A nanobody against a bacterial MarR-type protein, variant by variant

The target, a bacterial HTH MarR-type domain-containing protein: MLESFVGYQIGKSSLSIKLAIKQMFISKGFDITPEQWGVLYTLSKEDGQYQNKLANKLLKQKPNITRLIDILEEKKLLIRKINTEDRRVYKVYLTEKGRKLAEAIYSHIVNFENKLCQELQKEEIVTLGKLLGKLTINS

The starting nanobody, numbered sequentially along its chain: QVQLQESGGGLVQAGGSLRLSCAASGSTFGIFFMGWYRQAPGKQREFVAISIITRTIYAGSVKGRFTISRDNAKNTVYLQMNSLEPEDTAVYYCNVLAGGKEYWGQGTQVTVSA

The predicted pose of the binder on its target:
Amino acid sequence: MLESFVGYQIGKSSLSIKLAIKQMFISKGFDITPEQWGVLYTLSKEDGQYQNKLANKLLKQKPNITRLIDILEEKKLLIRKINTEDRRVYKVYLTEKGRKLAEAIYSHIVNFENKLCQELQKEEIVTLGKLLGKLTINS
Amino acid sequence: QVQLQESGGGLVQAGGSLRLSCAASGSTFGIFFMGWYRQAPGKQREFVAISIITRTIYAGSVKGRFTISRDNAKNTVYLQMNSLEPEDTAVYYCNVLAGGKEYWGQGTQVTVSA
């Protein structure tokens, strides 16, 4: 019954992929989670972002992004520069350690993506992207 | 949302080369692919080449002659077209999937004379 619904199949695949990425991080011995890496990678492309802009880019709610930043700062992978006029406003910057880690992990993410799609023909990859884009619920 | 600006089309003799470019601007976060399609008069639009993060995919008729490349910092895709033949004559359209939505450029004319 549920398995005949396209939404169920997409949700199942998404969970399976997230678990596989998590296991890949563990097996490679990375000291951060995939979610934490997402923050570092985003900053590696545009450093010095405000927290709210970073949250929007990563599709995270404010408490979730704040927790990720706290953890990464504790690990010395990023730093905050707080606005002196409003302590709740800060920009987030990579440390050199954070930048190196973000870049080192990227090649493993690329390899994972290639393996994930290895059974798909080129046209199927393009079509899948377009079809997923059509599956929207107005909100 | 996303605006696409194509350039580089024109008239060239058979055997010649052209380089197309397409710059994406606006809400460009999350670009999944950038690529090129073409449409000759009286024909259906056909796939030419597409760039997805680690893959480039070509139509059989252009493989070996055309090269797609991408500058992610500028959100720009290029199509280097070598060894052009009269059958390559078409309007070339930039195609981008970003944020789950598909975008198309206005098209640039490529004409290959015998």

The site was mostly helical. The binder's CDR2 lay along target residues Y106, V110, N114, K122, I125 and V126, CDR1 and CDR3 met the helix bearing G129 and K130, and CDR1 also reached target K57. Every structure and every effect on binding here came from computational prediction, not measurement. Each variant was built on the baseline, the best design up to that point, and compared with it.

The F32Y, I50L, I57L variant, modelled with the target, was seemingly a far weaker binder. In the baseline, F32 in CDR1 rested on target G129, while I50 and I57 in CDR2 met target V126 and K122. The variant could not be placed reliably, so its contacts were unknown. An added hydroxyl or altered branching may have spoiled a close fit.

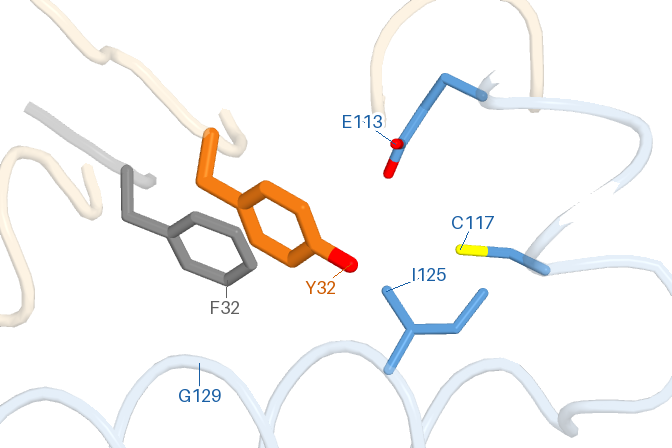
F32Y near target E113, C117, I125 and G129, with the old side chain gray, the new one orange and target residues blue. These views use one predicted model apiece and draw its polar contacts as dashes; the text counts only contacts that most of the models share.

N95Y with E102Q, both in CDR3, rendered the binder far less potent in the prediction. N95 had made no consistent target contact, whereas E102 formed a salt bridge with target K130. No dependable pose emerged. Glutamine cannot supply that negative charge, although the bulkier tyrosine could also have disturbed the loop.

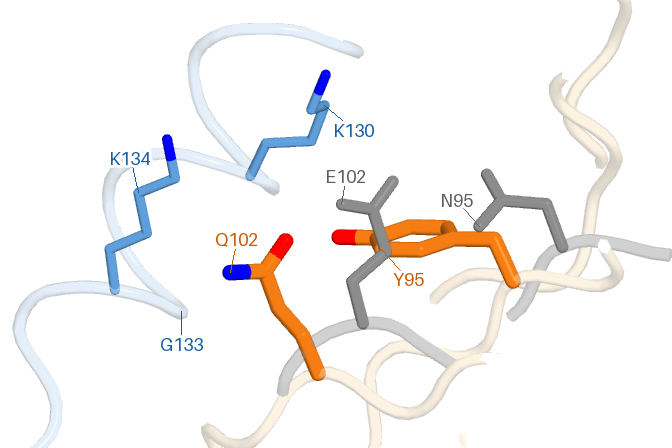
E102Q and N95Y with target K130, G133 and K134.

For R55M, Y58W and G100S together, the computed call was that binding fell sharply. R55 in CDR2 had hydrogen-bonded to the backbone of target C117 and leaned on target I125. The binder's Y58 and G100 only grazed target K122 and G133. The new pose was uncertain, but methionine lacks arginine's hydrogen-bond donors, making it a plausible suspect.

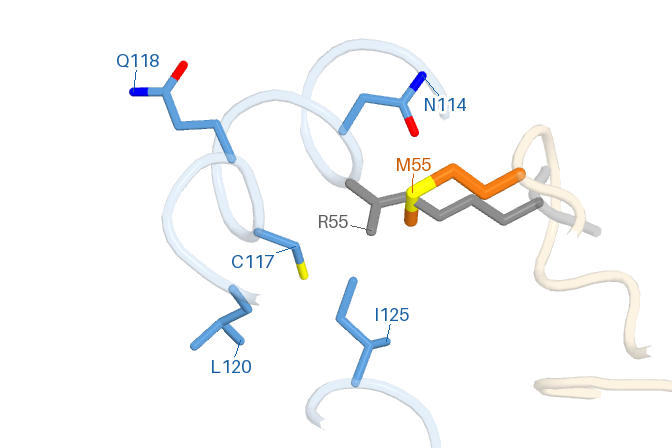
R55M with target N114, C117, Q118, L120 and I125.

The F29D, I52Y variant's predicted affinity stayed about level with the baseline. In CDR1, D29 replaced phenylalanine's packing on target K57 with a salt bridge, but sat near the like charge of target E46. In CDR2, Y52 kept the contact with target I125 and added a hydrogen bond to target E113, while the binder's R55 lost its bond to target C117. Gains and costs may have cancelled, and neither substitution was kept.

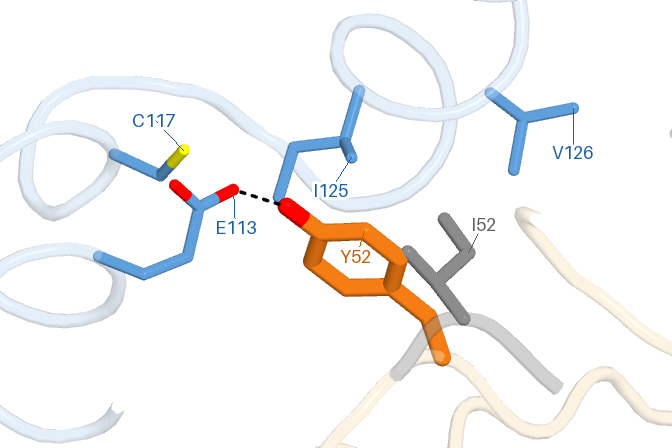
I52Y with target E113, C117, I125 and V126.

Predicted affinity for the F33R, R55M variant dropped steeply. F33 in CDR1 had covered target V126 and K130, and R55 again gave up its donor groups. Without a trustworthy pose the cause was open, but an arginine at 33 would put positive charge beside a lysine and a nonpolar valine.

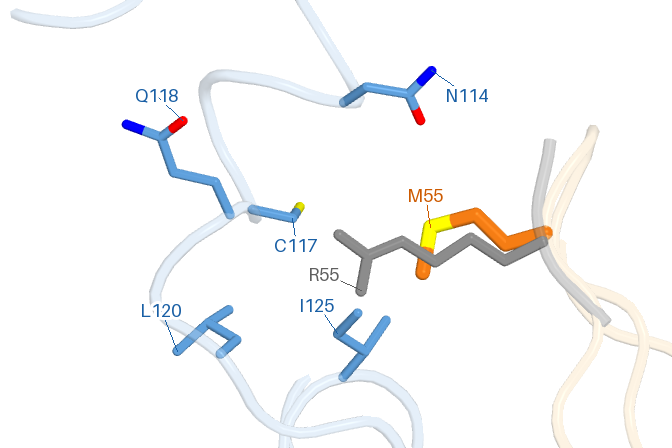
R55M, laid onto the baseline's pose, with target N114, C117, Q118, L120 and I125.

The F29L, I57H, L97D variant appeared in modelling to be a much weaker binder. The original residues had lain against target K57, K122, and G129 with K130, respectively, and their replacements found no reliable position. Aspartate at 97 in CDR3 might seem suited to a lysine, but it would remove the nonpolar cover over target G129.

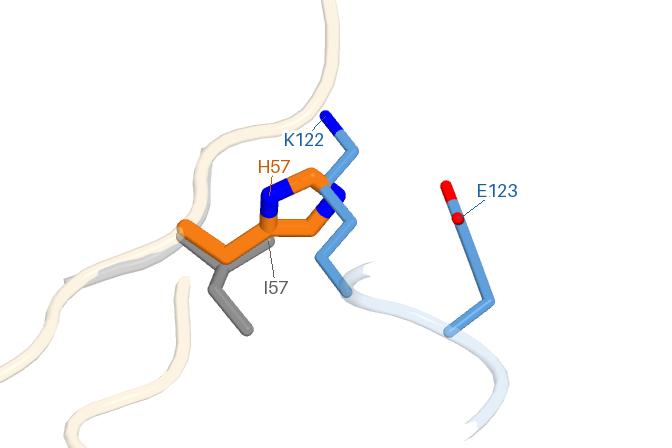
I57H, laid onto the baseline's pose, with target K122 and E123.

I50Y, R55Y and E102W were predicted to make the binder far less potent. Large rings replaced the residues touching target V126, C117 and I125, and K130, and the complex could not be modelled with confidence. Crowding and the loss of the salt bridge were both possible causes.

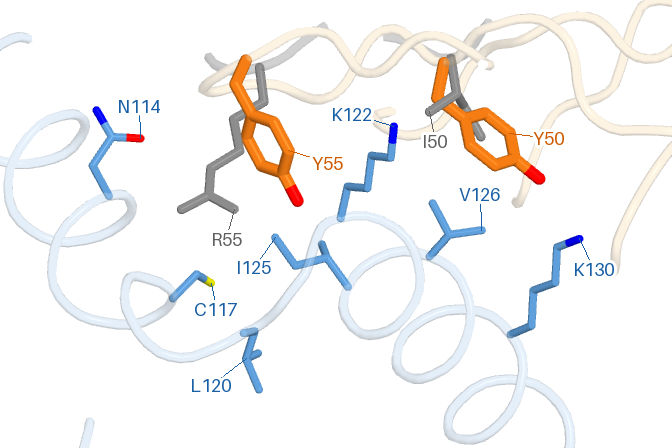
R55Y and I50Y, laid onto the baseline's pose, with target N114, C117, L120, K122, I125, V126 and K130.

The call on F29R, F32V and T54L was a large fall in predicted binding. F29 and F32 had met target K57 and G129, and T54 in CDR2 had touched target V110 and hydrogen-bonded to target N114. The variant's placement was unresolved. Leucine cannot make that bond, and arginine at 29 might be repelled by the target lysine.

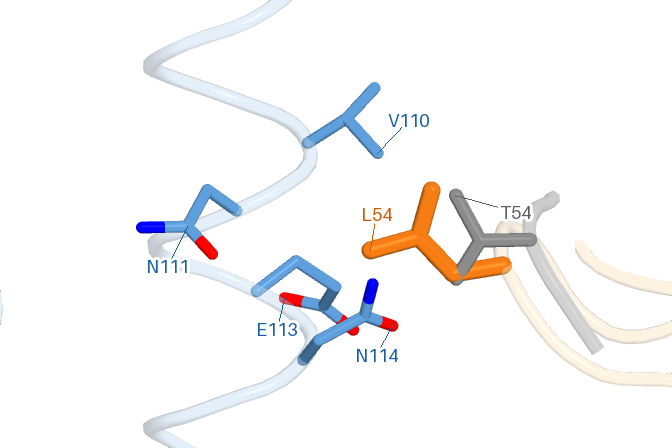
T54L, laid onto the baseline's pose, with target V110, N111, E113 and N114.

The I53G, R55A, E102K variant's computed affinity sank far below the baseline. The CDR2 substitutions stripped away side chains that had reached target Y106, C117 and I125, and the third reversed the charge facing target K130. Any could have hurt, and no convincing pose was available to tell them apart.

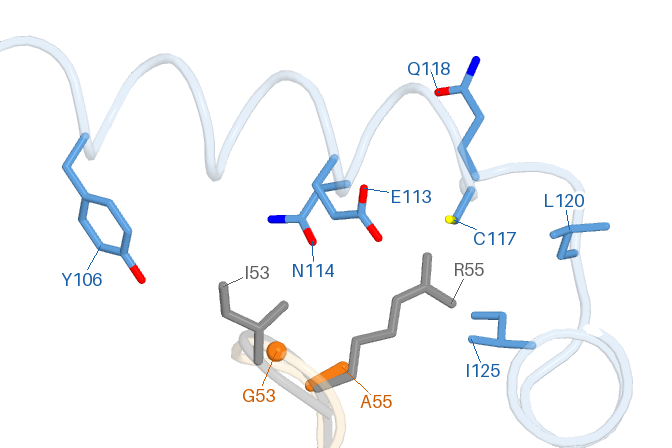
R55A and I53G, laid onto the baseline's pose, with target Y106, E113, N114, C117, Q118, L120 and I125.

Predicted affinity for F33Y, I53F and I57Q went down. The old side chains had packed against target V126 and K130, Y106, and K122, respectively, and the new contacts were uncertain. Greater polarity at 33 and 57, or greater bulk at 53, may have been unwelcome. The baseline remained the starting design.

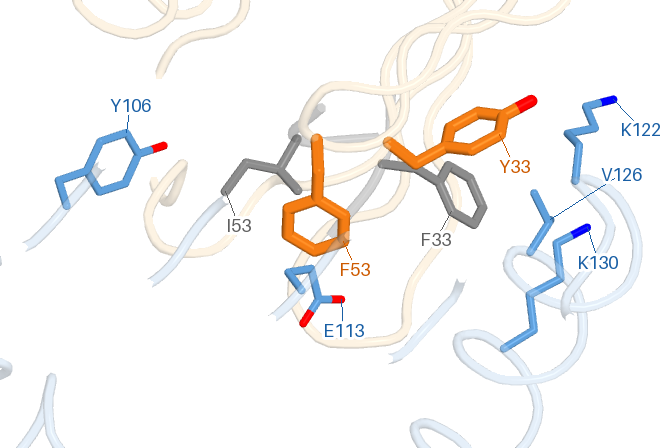
F33Y and I53F with target Y106, E113, K122, V126 and K130.

Modelled with the target, the F29H, F32W, I52R variant looked a far weaker binder. It changed the residues resting on target K57, G129 and I125, and gave no credible pose. Tryptophan may have been too large at 32, and arginine a poor partner for the target's nonpolar isoleucine.

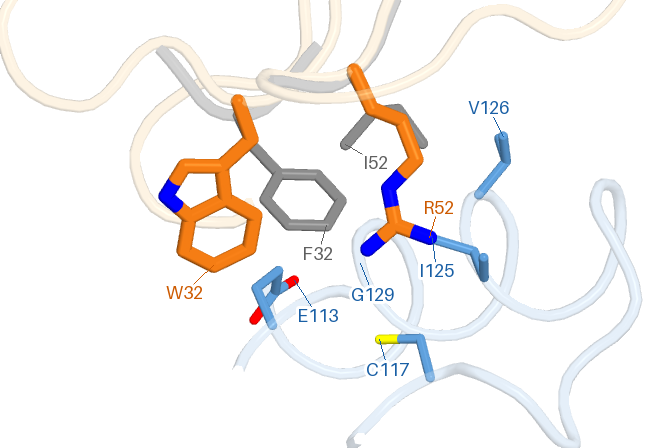
I52R and F32W, laid onto the baseline's pose, with target E113, C117, I125, V126 and G129.

I53V with I57F rendered the binder more potent, by prediction. The shorter V53 no longer held contact with target Y106, and the binder's R55 stopped packing on target I125. F57 stayed on target K122, where a flat ring could cover the lysine's hydrocarbon stem and perhaps attract its charge. The contacts alone did not explain the gain, but both substitutions entered the baseline.

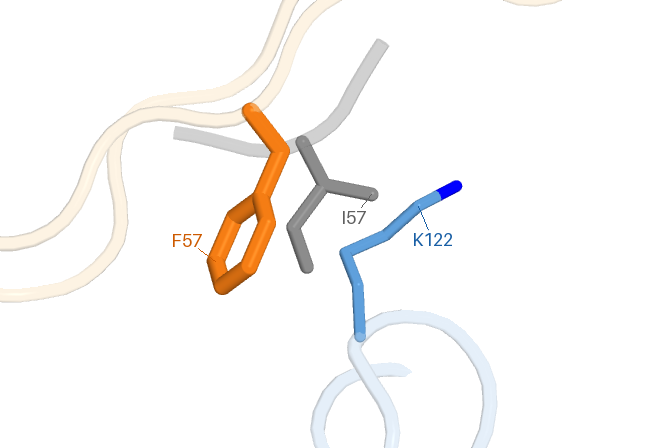
I57F with target K122.

For F33W, T54E and L97F, the computed call was that binding rose. W33 still covered target V126 and K130, and F97 still covered target G129 and K130, each with a broader surface. E54 retained threonine's contact with target V110 and added a hydrogen bond to target Y106, while the binder's F32 lost a contact with target I125. Fuller packing and the new bond may both have helped, and all three were carried forward.

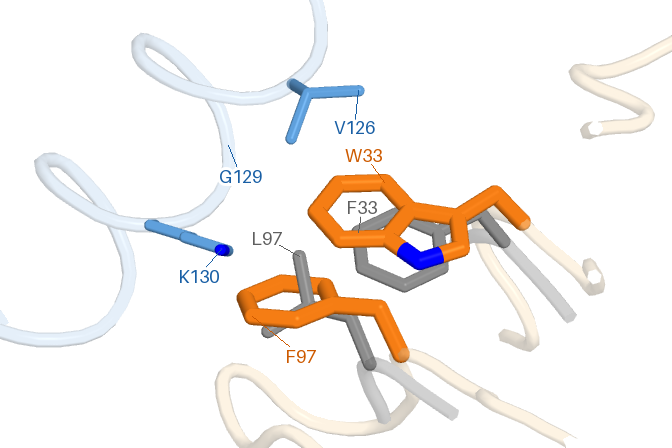
F33W and L97F with target V126, G129 and K130.

The F32G, G99D, G100S variant's predicted affinity climbed above the baseline. G32 gave up the contact with target G129. In CDR3, position 99 stayed off the target and S100, like the glycine, only brushed target G133. Elsewhere, the binder's V53 gained packing on target E113 and its E102 on target K130, while its F29 left target T42 and its W33 left K130. Removing the ring may have let the loops settle differently, though no single substitution could be credited. All three were kept.

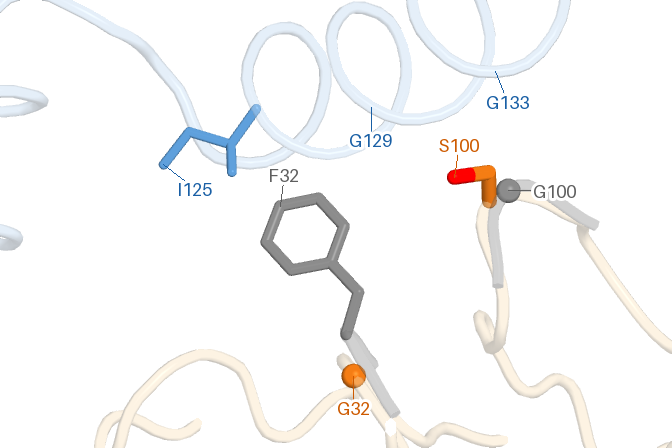
F32G and G100S with target I125, G129 and G133.

Predicted affinity for G32F with F97Y declined. The restored F32 lay on target G129 again, and Y97 kept its predecessor's packing while adding a hydrogen bond to that glycine's backbone. The binder's W33 regained target K130, but its V53 and E102 lost their packing on target E113 and K130. This reversal suggested that position 32 influenced how the binder sat, although Y97 could have contributed. Neither substitution was kept.

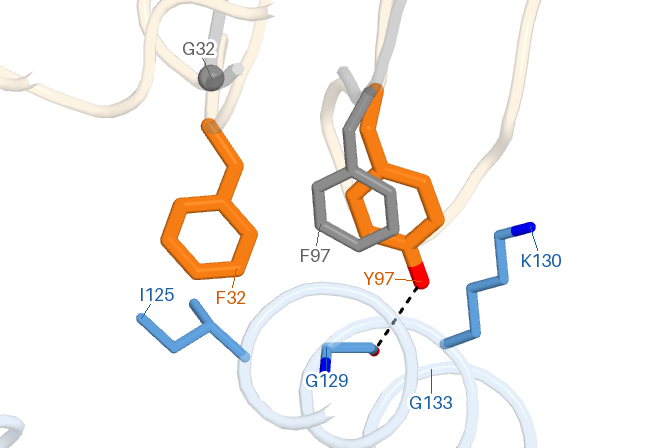
F97Y and G32F with target I125, G129, K130 and G133.

The best design therefore carried F32G, F33W, I53V, T54E, I57F, L97F, G99D and G100S. It was predicted to bind far better than the start, with moderate confidence in the modelled interface.

Its sequence: QVQLQESGGGLVQAGGSLRLSCAASGSTFGIGWMGWYRQAPGKQREFVAISIVERTFYAGSVKGRFTISRDNAKNTVYLQMNSLEPEDTAVYYCNVFADSKEYWGQGTQVTVSA

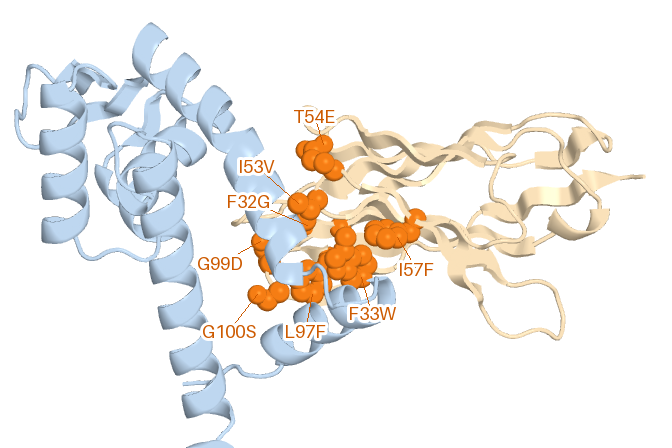
The whole final complex, with the target pale blue, the binder pale orange and side chains that differ from the start as orange spheres.

The predictions favored nonpolar, largely aromatic cover along the target helix from K122 to K130. On the binder, that meant F57, I50 and framework F47 against target K122, I52 against I125, W33 against V126, and F97 over G129 and K130. The binder's F29 lay on target K57 and L59, and its small V53 on target E113. Polar partners completed the interface: the binder's E54 bonded to target Y106, its R55 to target N114, and its E102 paired with target K130.

The predictions also favored glycine at binder position 32, and argued against replacing R55, E102 or I50, putting charge at 33 or 97, or making 57 polar. Because substitutions always came in groups, these preferences remain inferences, and an added hydrogen bond was no guarantee of better predicted binding.